Scientist: An arginine near the target's N terminus sits among loops from both antibody chains. The target is an endonuclease domain-containing protein from Microbacteriaceae.

Target sequence: MVRFRLRRLGIGVRCQVTIGGVGRVDFVIGDCLILEADGGTHDGDGRHRDRVRDATAMALGFVTLRFDTAQILHDWPLVEAAVLAALDRGLHLSV

Starting Fv: VH: EVKLEESGGGLVQPGGSMKLSCVASGFSFRYRNFNWVRQSPEKGLEWVAEILGNIGEVGTHYAESVKGRFTISRDDSKSSVYLQMNNLRPEDTGIYYCTRRDYDNLAYWGQGTLVTVSA VL: DIVLTQSPASLAVSLGQRATISCRASESVSYEGESFMNWFQQKPGQPPKLLIYSASKLQSGVPARFSGSGSGTDFSLNIHPMEEDDIAMYFCQQSLDYPYTFGGGTKLEIK

Predicted structure:
């Protein structure tokens, strides 16, 4: 679904990308914009792990946008607005 | 206050050429997707072309009836979309609208510019 | 090309009553639980105005008396209660595949 939606916007995306020190992320837009789609319910350990991963990625020069499945399926306008705002700020580009 | 303003329409003979312009304001232009849609009494509303804002693959798409004759383009520095129309036919007559596509819908429309192709 | 067939071509409805406009697609305009069907209103001398997107979602600023339903190939626009301001042409439009296509339109009048 996410790749389908982004492709229709002309936004190329790499899927299931392994980033050293972070692990495998769902999508990367441009050089360094990570998009994560969280399936199902996360417990407290899962949420903590996601926050650690996002902080680690930030320290390596990546920016993470994280959405749950409900937002992707039922509120795509919000997801798209966030992605476009990140692109407008150049957050997908390495310096 | 998204605003799209078309210009460049008018009367042209069959086989002639014309370039339409659409100036956008009230939003960040660069990563947005734009279309030309035309309307005539005979054919109703007809999608003509789309240009994507793009990261990665640049995308232009055309209705079959205009492929090879029309070219959609953009100038991000001028917040403008263009439609170059060559080898015009009477069937190309209509009001040409510039639209911005959000998600899967054509949410924002200009007021249109009339193109008349007649001998 | 996905052909959209609207019915009826013309419809007259009494004030306060329900108007129903149908749109049938020649092939499915649904993908992974989402329907790529939109509805537009057009008054003379104006561009089309988006009313409904994704078959059933109300565009911002559109009155709640407009509603949409359907999936796959069969879709409907409902207006209830009918008001004088609703006299217009109505078009369905699919955005699943290029070329994007429109229905032929339905003229809605007061009976």
């Amino acid at each position: 679904m996410v790749r389908f939606r982004l492709r229709r916007l002309g936004i190329g995306v790499r899927c299931q990308v392994t980033i050293g020190g972070v692990g495998r992320v769902d999508f990367v837009i441009g050089d360094c914009l990570i998009l994560e789609a969280d399936g199902g319910t996360h417990d407290g350990d899962g949420r903590h792990r996601d926050r650690v991963r996002d902080a680690t990625a930030m320290a390596l020069g990546f920016v993470t946008l994280r959405f749950d499945t409900a937002q992707i399926l039922h509120d795509w306008p919000l997801v798209e607005a966030a992605v476009l705002a990140a692109l407008d700020r150049g957050l997908h580009l390495s310096v | 206050e998204v605003k799209l303003e078309e210009s460049g329409g008018g009367l042209v003979q069959p086989g002639g050429s014309m370039k339409l312009s659409c100036v956008a304001s009230g939003f960040s232009f660069r990563y947005r997707n734009f279309n030309w849609v035309r309307q005539s009494p005979e054919k109703g509303l007809e999608w003509v072309a789309e240009i994507l804002g793009n990261i990665g693959e640049v995308g232009t798409h055309y209705a079959e009836s205009v492929k090879g004759r029309f070219t959609i383009s953009r100038d991000d520095s001028k917040s403008s979309v263009y439609l170059q129309m060559n080898n015009l036919r009477p069937e190309d007559t209509g009001i040409y609208y510039c639209t911005r596509r959000d998600y899967d819908n054509l949410a924002y429309w200009g007021q249109g510019t009339l193109v008349t192709v007649s001998a | 090309d996905i052909v959209l067939t609207q019915s009826p071509a013309s419809l007259a409805v009494s004030l306060g009553q329900r108007a129903t406009i149908s749109c049938r697609a020649s092939e499915s305009v649904s993908y992974e639980g989402e329907s790529f069907m939109n509805w537009f209103q057009q008054k003379p001398g104006q561009p089309p105005k988006l009313l409904i997107y994704s078959a059933s979602k109300l565009q911002s600023g559109v009155p709640a008396r407009f509603s949409g339903s359907g999936s796959g190939t069969d879709f409907s626009l409902n207006i209830h209660p009918m008001e004088e301001d609703d006299i217009a042409m109505y078009f369905c439009q699919q955005s699943l595949d290029y070329p994007y296509t429109f229905g032929g339109g339905t003229k809605l009048e007061i009976k």

Colleague: That is R8. Numbering is sequential along each chain; HC and LC mark antibody residues, and unprefixed ones are the target's. Every structure and outcome here is predicted, with no binding measured.

Scientist: In the first trial, do HC Y31->R, HC R32->Y and HC Y103->K make the target bind more firmly?

Colleague: No, far less firmly, by prediction. HC Y31 starts against L87 and H92, HC R32 pairs with D88, and HC Y103 rests on P77 and E80. The variant has no reliable pose, so the cause is unclear.

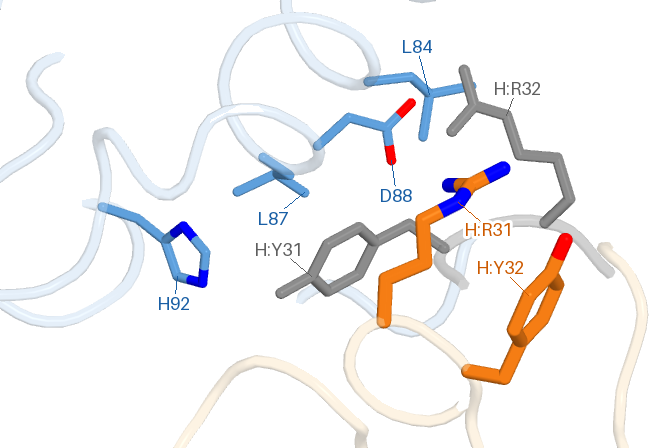
HC Y31->R and HC R32->Y near L87, D88 and H92, with old side chains gray, new ones orange and target residues blue. The close-ups each come from a single predicted structure, whose polar contacts are dashed; the text goes by what most predictions agree on, which may be fewer bonds.

Scientist: Would dropping the trial of HC R32->S, LC E32->Y, LC S95->M and LC L96->Y mean missing a better binder?

Colleague: No, predicted binding declines sharply, with no dependable pose. Serine cannot keep the D88 salt bridge, and bulkier side chains might disturb the LC 95 and 96 backbone, which hydrogen-bonds to R8.

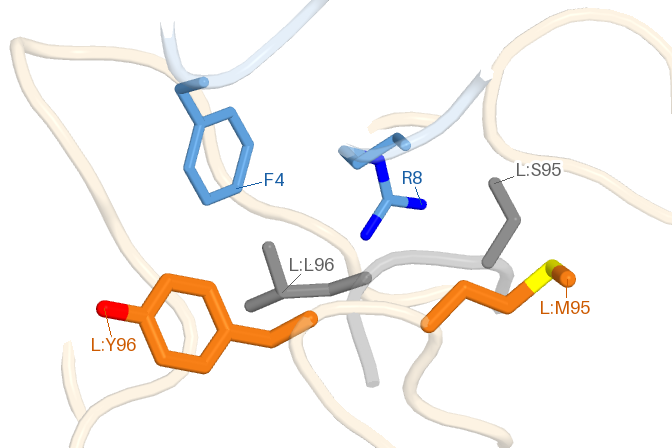
LC L96->Y and LC S95->M near F4 and R8.

Scientist: Rate HC I55->S, HC R101->Q, HC Y103->F and LC E34->V: helps, hurts or neutral?

Colleague: Hurts, in the model. In CDR-H2, HC I55 bonds backbone to backbone with G10 and G12 and nestles against I11, L87 and H92; serine only grazes the target. HC 101 loses its bond to R8's backbone and LC 34 its salt bridge with R5, while phenylalanine preserves HC 103's contacts.

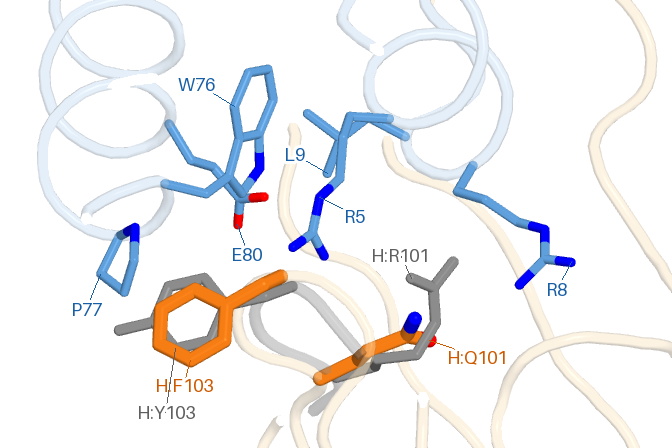
HC Y103->F and HC R101->Q near R8, P77 and E80.

Scientist: I'm curious whether HC I55->P, HC D102->M and LC Y31->L tighten the hold.

Colleague: No, the predicted hold is looser. HC P55 loses steady contact, plausibly because proline lacks a backbone NH and constrains the loop. HC 102 still skims E80, and LC 31 still meets F4.

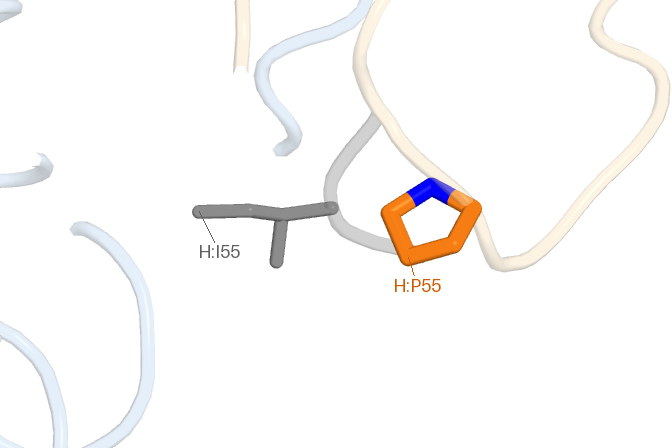
HC I55->P, with the old binder laid onto the new pose and no target residue near enough to draw.

Scientist: I'm tempted to skip HC N33->A, HC I55->V, HC A107->G and LC L96->Y. Would I miss an improvement?

Colleague: No, expected binding falls steeply. Alanine removes the amide that bonds to L9's backbone, and LC 96, beside R8, again becomes tyrosine. With no trustworthy pose, I can't single out either.

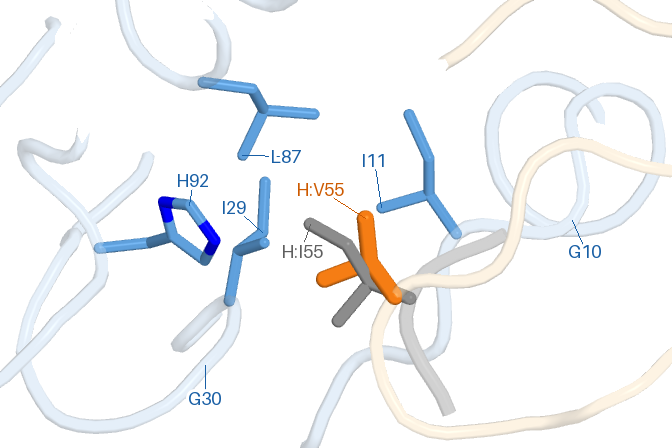
HC I55->V near G10, I11 and L87.

Scientist: How do HC D104->W, LC Y31->I, LC K57->T and LC S95->Q rate?

Colleague: They hurt predicted binding. HC D104, in CDR-H3, forms salt bridges with R5 and R8; tryptophan forms neither, and neighbouring HC Y103 shifts off P77 and E80. LC 31 also loosens from F4. These arginines probably favor an acidic partner.

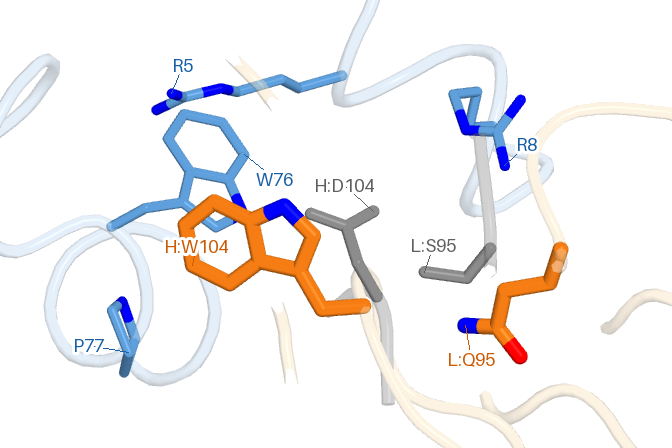
HC D104->W and LC S95->Q near R5, R8 and W76.

Scientist: Is the target held more firmly with HC N33->V, HC Y103->S and LC E34->N?

Colleague: Yes, more firmly in the prediction, so this becomes the current lead. HC V33 stays against L9, whose backbone now bonds to HC G53 instead. HC S103 gives up ring packing for an extra hydrogen bond to E80. LC N34, in CDR-L1, swaps its salt bridge for hydrogen bonds to R5 and L73's backbone, and touches M1. Small polar groups may fit better, though the changes share the credit.

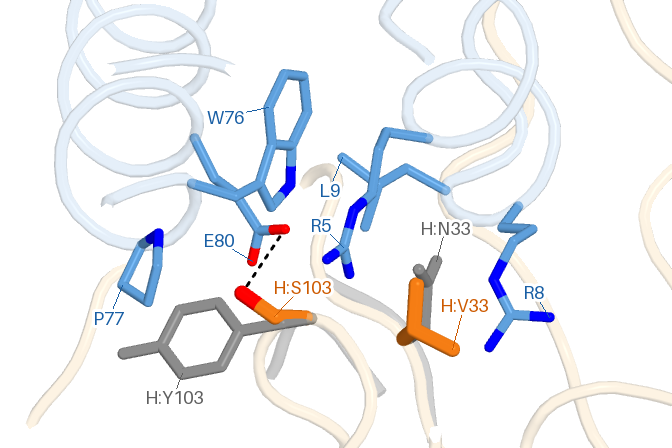
HC Y103->S and HC N33->V near L9, P77 and E80.

Scientist: Would leaving out HC E57->R, HC R101->Q and LC S95->Y cost us a better binder?

Colleague: No, modelled binding is far weaker. HC 57 leaves G10 and G12, and HC I55's backbone bonds to them vanish. HC 101 again loses R8's backbone, and HC D104 its R8 salt bridge. Both glutamine variants show that pair of losses, suggesting HC R101 helps position R8 despite their like charges.

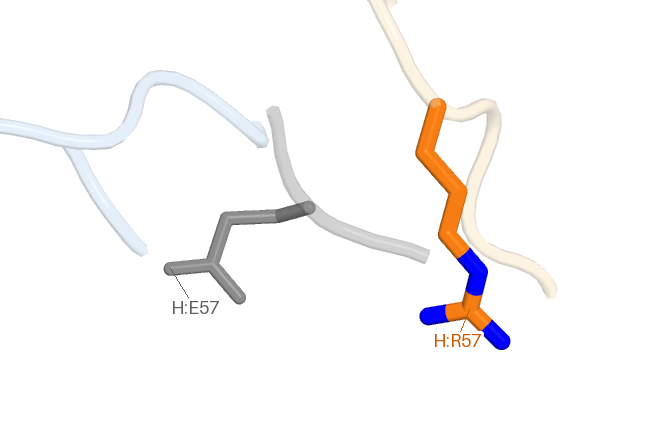
HC E57->R, with the old binder laid onto the new pose and no target residue near enough to draw.

Scientist: Rate HC Y31->L, HC G53->T and LC S95->P.

Colleague: The model says they hurt. HC L31 extends from L87 to L84 and D88, and HC T53 adds contacts with L9. But HC R32 loses L84 and cedes D88 to HC R30, while HC I55 loses its G10 bond. Local gains may be displacing useful neighbours.

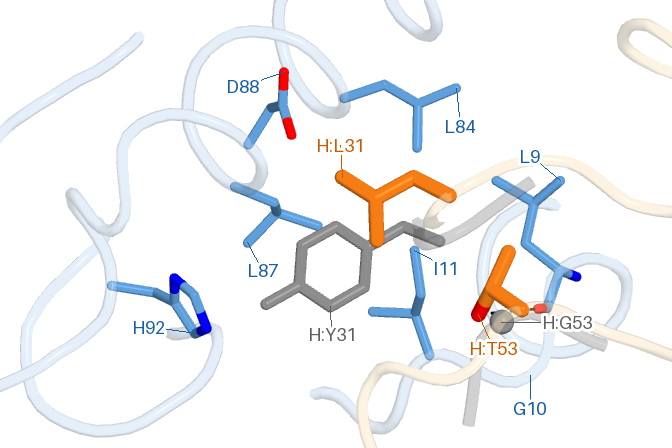
HC Y31->L and HC G53->T near L9, L84, L87 and D88.

Scientist: Do HC I55->V, HC D102->Q and LC E32->Y give a firmer grip than the current lead?

Colleague: No, about as firm by prediction, so the current lead stays. Valine, branched and nonpolar like isoleucine, keeps the same contacts, and HC 102 remains marginal. LC Y32 trades a bond to M1's backbone for packing against M1 and L73, while LC N34 loses its R5 bond.

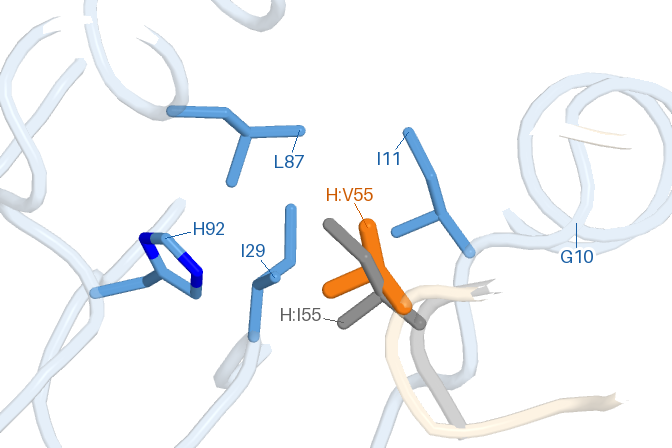
HC I55->V near G10, I11 and L87.

Scientist: Suppose I drop HC D102->E, HC S103->Y, HC N105->Y and LC N34->E. Am I missing a gain?

Colleague: No, computed binding declines. Two changes restore starting residues: HC Y103 regains P77 but loses the extra E80 bond, and LC E34 only brushes R5 and L73. HC 102 and 105 make no steady contact. That supports serine and asparagine jointly.

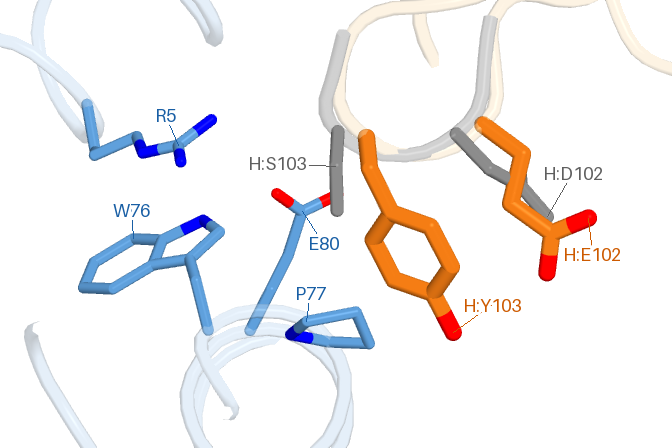
HC S103->Y and HC D102->E near R5, P77 and E80.

Scientist: Do HC S28->K, HC Y31->R, HC S103->G and LC F36->R help, hurt or neither?

Colleague: They hurt badly in the prediction, leaving no credible pose. LC F36 lies against F4, R5 and R8, where another arginine could be repelled. HC 31 also puts a charge by nonpolar L87, and HC 103 loses its hydroxyl.

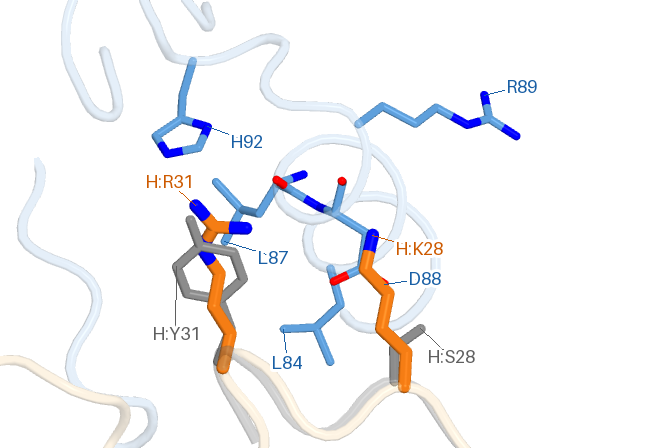
HC Y31->R and HC S28->K near L87 and D88, with the variant laid onto the earlier design's pose.

Scientist: I wonder whether HC R32->T, LC N34->R, LC F36->L and LC S95->F bind the target more firmly.

Colleague: No, predicted binding is much weaker, and the pose is unresolved. Threonine cannot form the D88 salt bridge, LC R34 would bring positive charge toward R5, and LC 36 loses its ring over F4. Any could contribute.

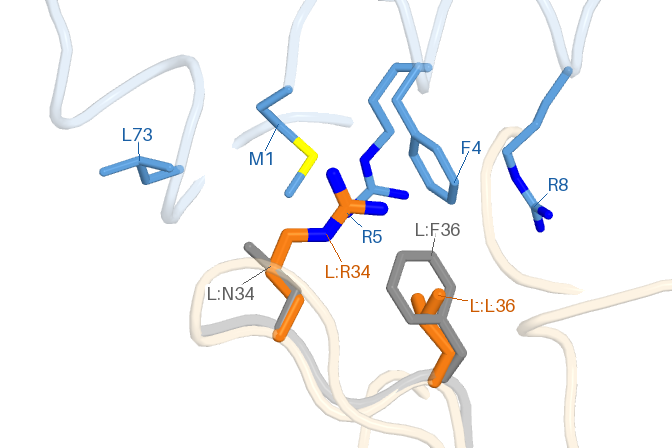
LC N34->R and LC F36->L near F4, R5 and R8, with the variant laid onto the earlier design's pose.

Scientist: If I set aside HC I55->V, HC E57->L, HC D102->Q and HC N105->Y, do I miss a better binder?

Colleague: Yes, keep it; it is predicted to bind better and becomes the current lead. HC L57 extends from G10 and G12 to R7 and I11, adding a backbone bond to G10. HC Y105 now rests on P77, though HC S103 loses its extra E80 bond. The other two changes appeared in the neutral trial, so I suspect this new packing.

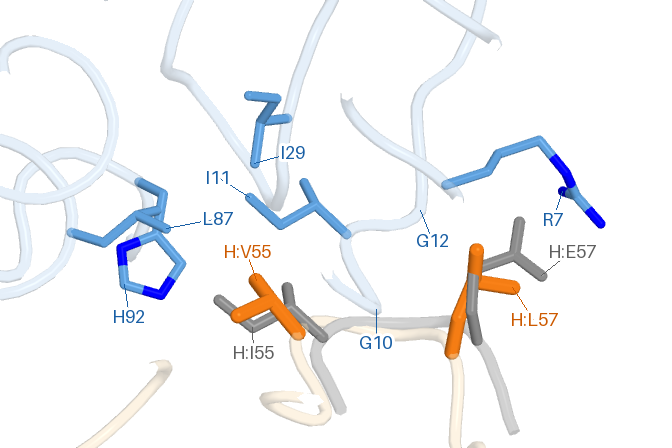
HC I55->V and HC E57->L near R7, G10, I11 and G12.

Scientist: What is your rating for HC L52->S, HC G56->H and LC F36->D?

Colleague: They hurt predicted binding greatly, and no convincing pose emerges. HC L52 covers L9 and G10, and LC F36 covers F4 and R5; small polar replacements probably strip that packing. Histidine might also strain the loop beside G10 and G12.

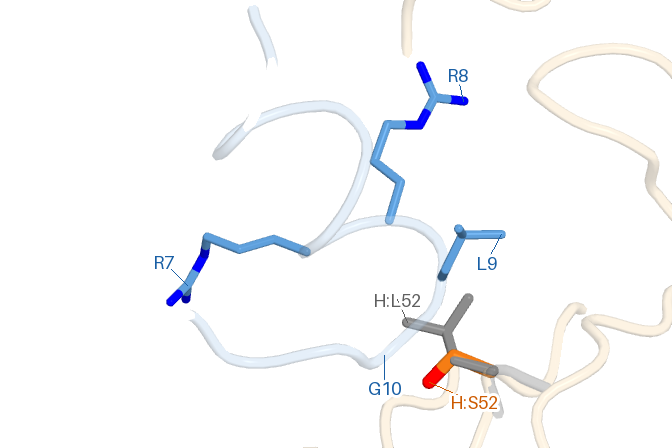
HC L52->S near R8, L9 and G10.

Scientist: Do HC F34->Y, HC V58->P, HC D104->E and HC A107->L leave the target more firmly bound?

Colleague: Yes, more firmly as modelled, and all four carry forward. The longer HC E104 gives up R5 but lies along R8, keeping that salt bridge. HC S103 picks up R5, and LC Y100 bonds to R8. HC P58 just grazes G10, and HC 34 and 107 make no steady contact, so contacts don't reveal their role.

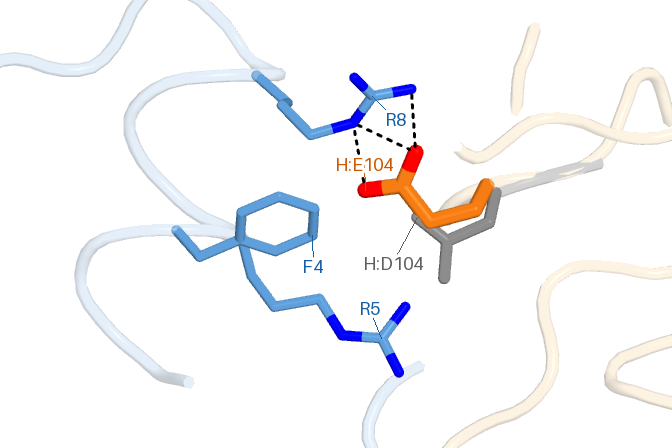
HC D104->E near F4, R5 and R8.

Scientist: Which design is best overall?

Colleague: That one, predicted to bind far better than the start, with a confidently modelled interface: VH: EVKLEESGGGLVQPGGSMKLSCVASGFSFRYRVYNWVRQSPEKGLEWVAEILGNVGLPGTHYAESVKGRFTISRDDSKSSVYLQMNNLRPEDTGIYYCTRRQSEYLLYWGQGTLVTVSA VL: DIVLTQSPASLAVSLGQRATISCRASESVSYEGNSFMNWFQQKPGQPPKLLIYSASKLQSGVPARFSGSGSGTDFSLNIHPMEEDDIAMYFCQQSLDYPYTFGGGTKLEIK

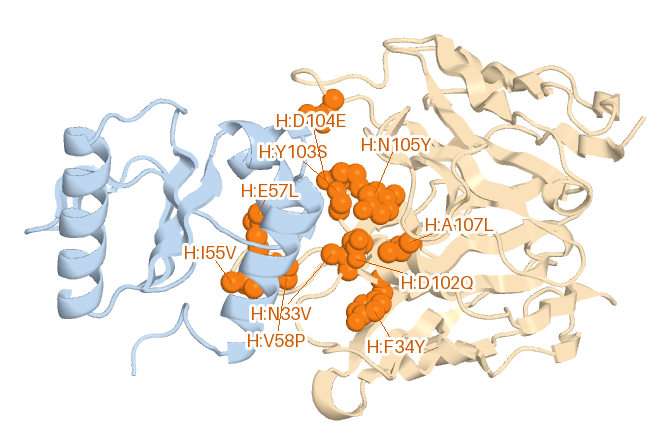
The final complex, with target pale blue, binder pale orange and side chains differing from the start as orange spheres.

Scientist: So what does this target want?

Colleague: The predictions favor surrounding R8 with an acid at HC 104, arginine at HC 101 and the backbone of LC 95 and 96. Along L9 to G12, they favor aliphatic side chains at HC 33, 52, 55 and 57, with backbone hydrogen bonds intact. They also favor HC R32 for D88, aromatics at HC 31, HC 105 and LC 36 for L87, P77 and F4, and small polar residues at HC 103 and LC 34 for R5.

With the caution that changes always come in groups, they argue against serine or proline at HC 55, new positive charges near R5 and R8, and replacing HC R32, HC R101 or LC F36.